The target is a bacterial DUF4287 domain-containing protein.

Target sequence: MSFQAYLDNIQTKTGKTPTQFRSLAAGKGYADAKGLKPGIKAGEIIAWLKQDFDLGHGHAMAIVALLKGSKKEGDK

Starting binder, a helical miniprotein of 82 residues: GLSALDRDDLRVLRRLNIPDLRFMRRAFIAIIRDEGPGMSPATRREHKRFFRRLIRPAWRARVAANGEPDAEDEALEAAVDQ

Here is the predicted structure of the unmutated complex.
Amino acid sequence: MSFQAYLDNIQTKTGKTPTQFRSLAAGKGYADAKGLKPGIKAGEIIAWLKQDFDLGHGHAMAIVALLKGSKKEGDK
Amino acid sequence: GLSALDRDDLRVLRRLNIPDLRFMRRAFIAIIRDEGPGMSPATRREHKRFFRRLIRPAWRARVAANGEPDAEDEALEAAVDQ
């Protein structure tokens, strides 16, 4: 299974696309186009995603990877 | 214990291809290593429990099936076991 398929599973569970998560994180002050904002910790974002979107720990980490730019849509 | 959400997540996550599963494993290790000292004890235990109970067994099962662990990957786990 690809990373994209994992992102598709997140979208099925939450109704949110990767683009929507980037927008939501930007609105919270967690990230921008360059990555995570200075001083923002990945663990804080994981807690936010688990609390507000009912994600499991692995799903939340995948979104963090998107926000950091370590992964993107279509990655194998 | 692990939540139902974490168990559902594992069911999907363990199906990742080896490079992506390695990436996820390394990403969790990095959080525990680099952010763990600044976490509350309860939060740090949650991150370690998820890794030890779910990620590490899934990775080890995949490596056993494919026969070649990465020595760098094995060395990284020491941070979780501290």

The target's site spans its N-terminus (M1, F3, Y6), the helix beginnings at A42 and H57, and a nonpolar patch at M61 and A65, with lysines around the edge. All structures and outcomes here are computed predictions, and real binding may differ. Each step makes one change to the current lead, the best binder so far.

Problem 1. F50, in binder helix 3, rests against target H57 and G58. Could you tell me whether F50Y improves predicted affinity?

Solution. No, predicted affinity drops. Tyrosine keeps both contacts and hydrogen-bonds to the target's G58 backbone. Burying its hydroxyl may cost more than that bond repays.

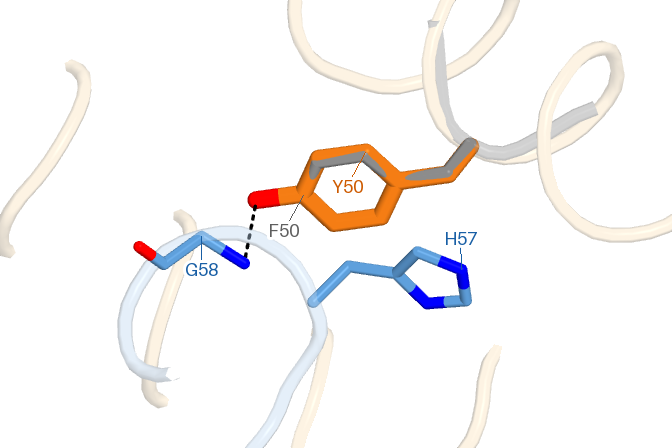
F50Y beside target H57 and G58, with the old side chain gray, the new one orange and target residues blue. Only one of the repeated predictions is pictured each time, with dashes for its possible hydrogen bonds; only those that persist from model to model count as bonds in the text.

Problem 2. E72, in binder helix 4, has no stable contact with the target. Is the E72G variant expected to bind worse?

Solution. No, better, and it becomes the current lead. Glycine makes no stable contact either. Binder L5 now meets target L55, but the contacts do not clearly explain the gain.

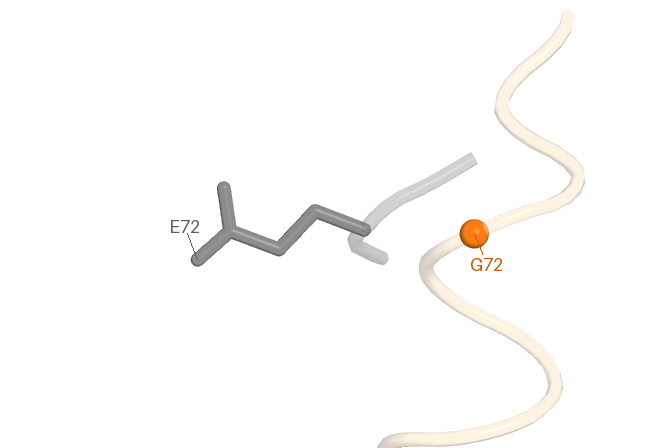
E72G, with no target residue close enough to draw.

Problem 3. D9, in binder helix 1, hydrogen-bonds to the target's H57, G58 and H59 backbone and its Y6 and H59 side chains. Is binding predicted to be better with D9Y?

Solution. No, far worse, and the binder cannot be reliably placed. Aspartate probably caps the target helix by accepting bonds from exposed backbone NH groups, a job ill suited to a bulky ring.

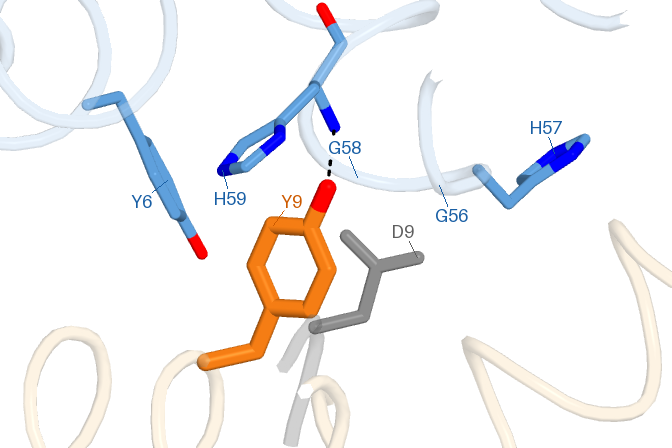
D9Y with target Y6 and G56 through H59.

Problem 4. M24, in binder helix 2, touches target Y6 and M61. How does M24V stack up against the current lead on predicted binding?

Solution. Behind it. Valine makes no lasting target contact, probably because it lacks methionine's reach.

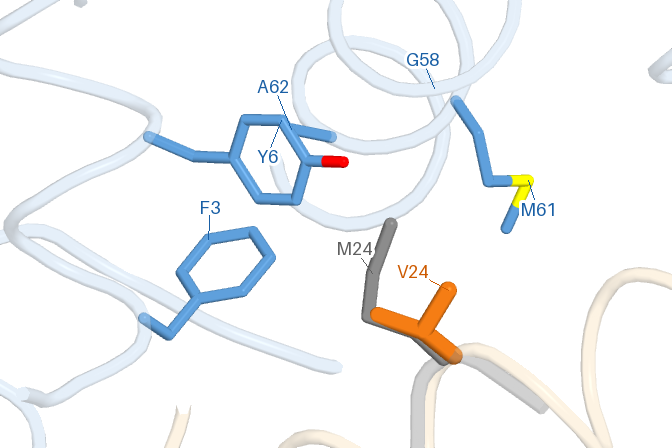
M24V among target F3, Y6, G58, M61 and A62.

Problem 5. F23, in binder helix 2, lies against target A65, S70 and K71. If the current lead acquires F23Q, which way does predicted binding move?

Solution. Sharply downward. Glutamine retains only target K71, suggesting that this patch needs a broad nonpolar face to cover it.

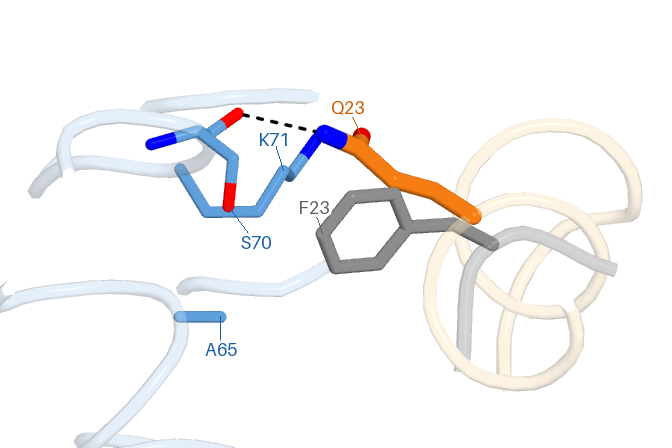
F23Q beside target A65, S70 and K71.

Problem 6. I31, in binder helix 2, contacts target A42 and M61. Can you say whether I31E improves modelled affinity?

Solution. No, modelled affinity is about steady, and the change is not kept. Glutamate preserves both contacts and adds a salt bridge to target K68. Binder N17 and E35 each lose a hydrogen bond to the target backbone, perhaps offsetting it.

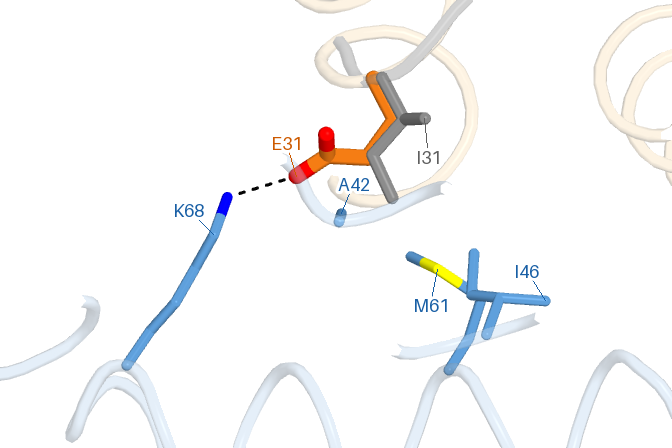
I31E with target A42, I46, M61 and K68.

Problem 7. V12, in binder helix 1, leans on target Y6. Is V12N predicted to bind worse?

Solution. Yes, much worse. Asparagine touches target M1 and Y6 and hydrogen-bonds to N9 and H59, but binder M24 loses target Y6. The polar bonds seem a poor trade for nonpolar packing around that ring.

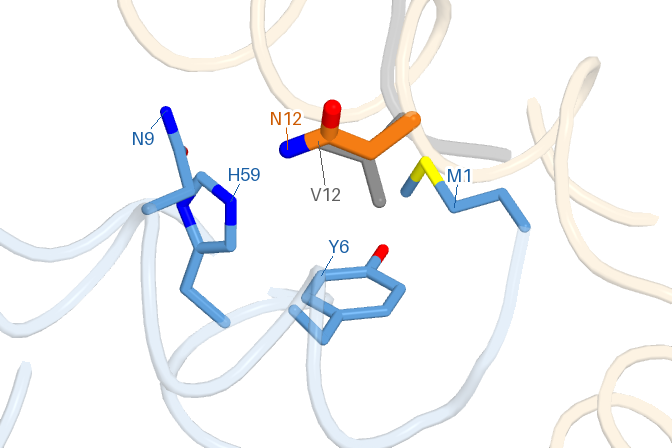
V12N among target M1, Y6, N9 and H59.

Problem 8. Binder F50 covers target H57 and G58. Does the binder bind better in the prediction with F50Q?

Solution. No, far worse, with no dependable bound arrangement. A flexible amide probably cannot replace a flat ring over the surface that glycine leaves exposed.

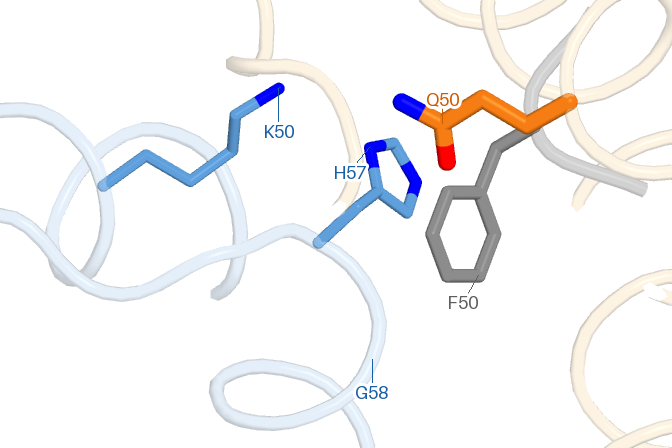
F50Q laid onto the earlier design's pose, with target K50, H57 and G58.

Problem 9. E35, in binder helix 2, touches target K41 and hydrogen-bonds to the A42 and G43 backbone. How does E35G compare with the current lead on computed binding?

Solution. Far behind it. Glycine makes only a backbone hydrogen bond to target G43. The change likely removes another helix cap and may loosen the binder's own helix.

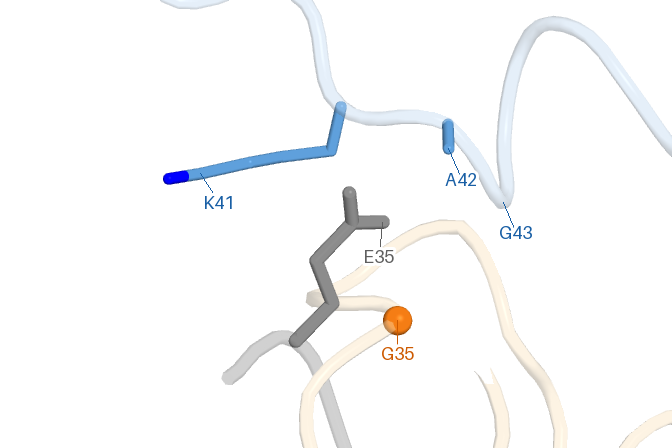
E35G beside target K41, A42 and G43.

Problem 10. Suppose binder E35, bonded to that same target backbone, undergoes E35R instead. Where does predicted binding go?

Solution. Downward. Arginine finds no stable partner. Its positive charge probably suits neither the backbone NH groups nor nearby target K41.

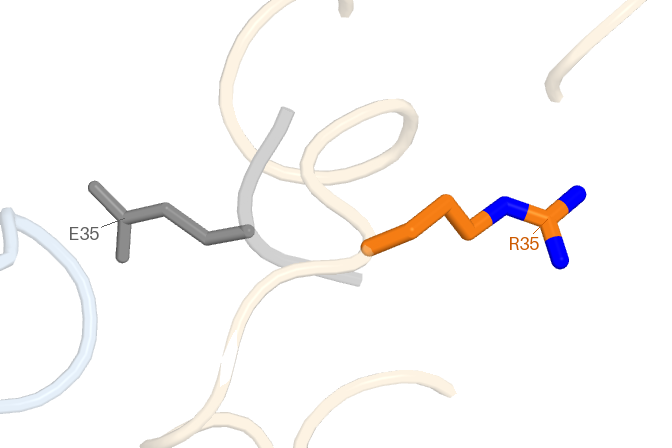
E35R, with the old binder laid onto the new pose and no target residue near enough to draw.

Problem 11. A79, in binder helix 4, makes no lasting target contact. Would you say A79V improves predicted affinity?

Solution. Yes, predicted affinity improves, and A79V joins E72G in the current lead. Valine also stays off the target, while binder L5 gains target G56 and binder L13 gains target Y6. The effect is presumably indirect.

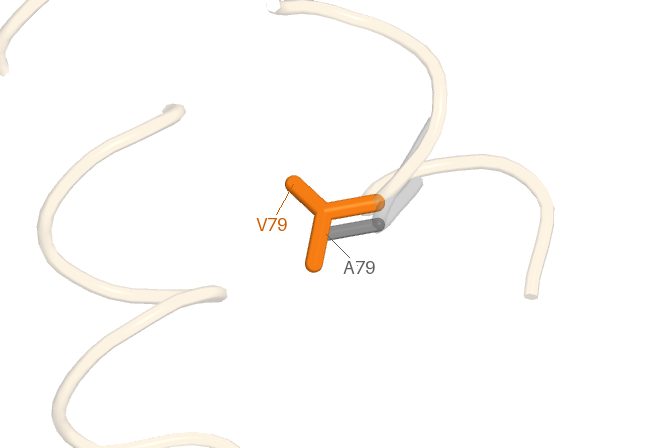
A79V, with no target residue within drawing range.

Problem 12. D20, in binder helix 2, hydrogen-bonds to the target's F3 backbone and forms a salt bridge with K71. Is D20W expected to bind worse?

Solution. Yes, far worse. Tryptophan touches target F3, Y6, A62 and K71 but forfeits both polar interactions. Wider contact apparently cannot replace a well-placed negative charge.

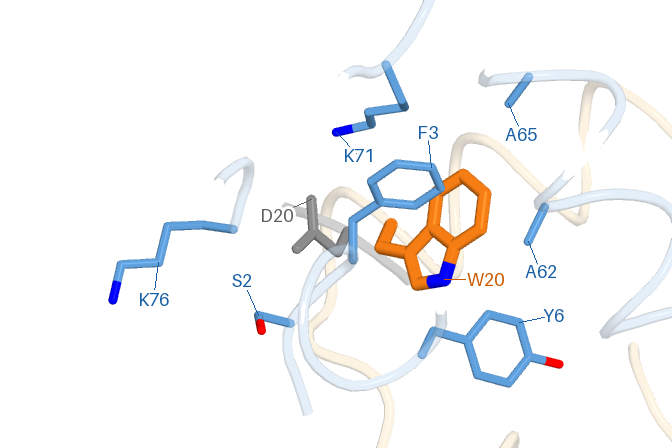
D20W among target residues including F3, Y6, A62 and K71.

Problem 13. Binder F23 sits on target A65, S70 and K71. Is modelled binding better with F23M?

Solution. No, much worse. Methionine keeps target A65 and K71 and reaches F3, but loses S70. Together with F23Q, this suggests that ring shape matters beyond being nonpolar.

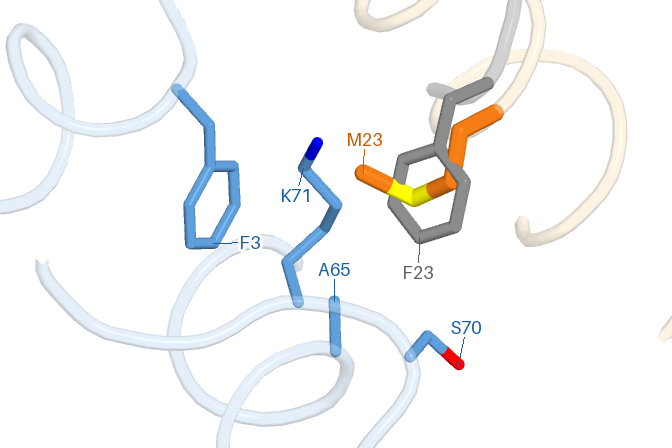
F23M with target F3, A65, S70 and K71.

Problem 14. F28, in binder helix 2, presses against target H57 and M61. Where does F28Y stand against the current lead on predicted binding?

Solution. Behind it. Tyrosine keeps only target M61, and binder H47 stops packing against target H57. The added hydroxyl may crowd this junction.

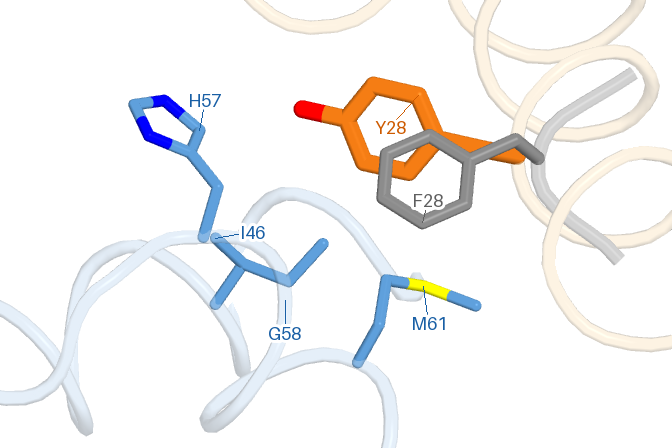
F28Y among target I46, H57, G58 and M61.

Problem 15. Binder F28 still touches target H57 and M61. If the current lead takes on F28M, which way does computed binding move?

Solution. Upward, and F28M is carried forward. Methionine also keeps only target M61, so losing that H57 contact cannot alone explain the previous step. Binder F50 now reaches target M61, suggesting that a flexible side chain lets its neighbors settle.

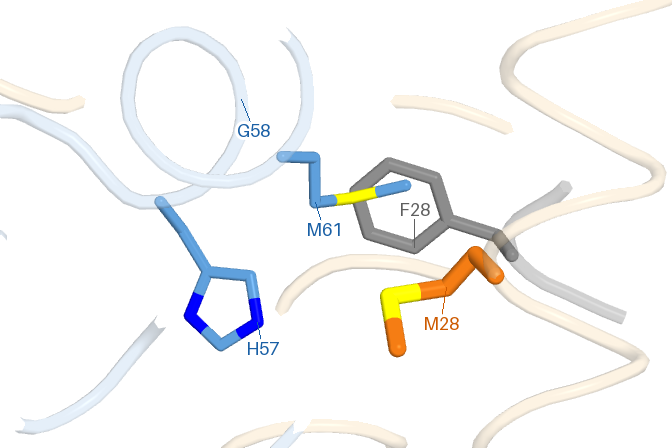
F28M beside target H57, G58 and M61.

Problem 16. Binder D9 hydrogen-bonds to the target backbone from H57 through H59. Could you tell me whether D9N improves computed affinity?

Solution. No, computed affinity drops steeply. Asparagine keeps the bonds to target G58 and H59 but loses that to H57. Since the size is similar, the charged carboxylate is probably what counts.

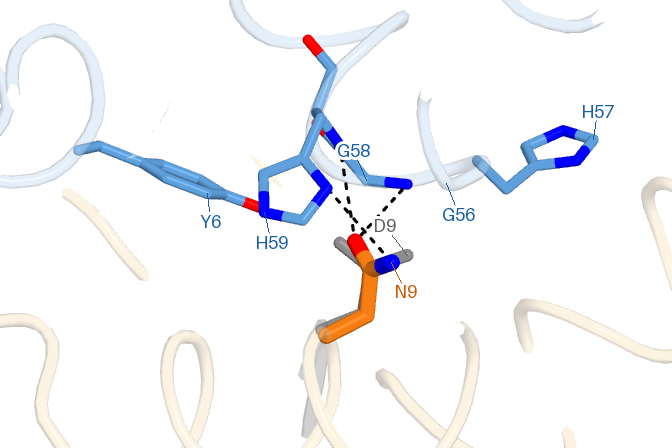
D9N with target Y6 and G56 through H59.

Problem 17. Binder F50 now contacts target H57, G58 and M61. Is F50S predicted to bind worse?

Solution. Yes, worse. Serine touches and hydrogen-bonds to target H57 but loses G58 and M61, probably leaving the ring's space unfilled.

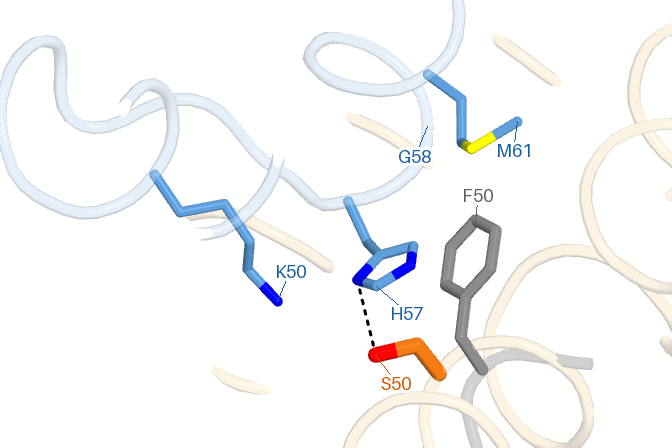
F50S among target K50, H57, G58 and M61.

Problem 18. Binder D9 nestles against target G56 and G58 while bonding to the adjoining backbone. Is better binding expected with D9T?

Solution. No, far worse, and no trustworthy placement emerges. Short, branched and neutral, threonine likely cannot reproduce the cap.

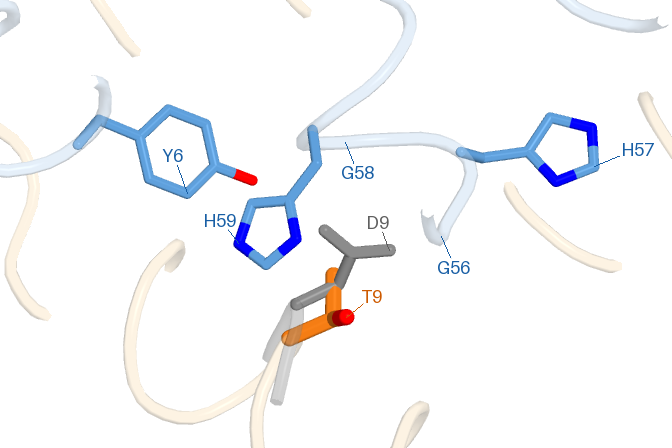
D9T with target Y6 and G56 through H59.

The best design overall carries E72G+A79V+F28M. It is predicted to bind far better than the start, with a confidently modelled interface.

Final sequence: GLSALDRDDLRVLRRLNIPDLRFMRRAMIAIIRDEGPGMSPATRREHKRFFRRLIRPAWRARVAANGEPDAGDEALEAVVDQ

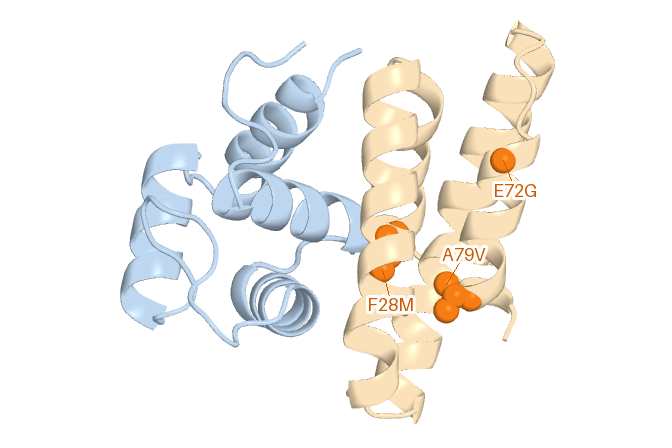
The final complex, with the target pale blue, the binder pale orange and side chains that differ from the start as orange spheres.

The predictions favor acidic binder residues facing exposed target backbone: D9 at H57 through H59, E35 at A42 and G43, and D20 at F3, where it also pairs with K71. They favor nonpolar packing in between: binder V12 and the long M24 on target Y6, a phenylalanine at 23 on target A65 and S70, another at 50 on target H57 and G58, and a flexible methionine at 28 on target M61.

Binder position 31 tolerates glutamate, while G72 and V79 appear to help indirectly. The predictions argue against replacing the three acids, shortening M24, swapping out the rings at 23 and 50, or adding polar groups at 12, 28 and 50, even where a new hydrogen bond forms.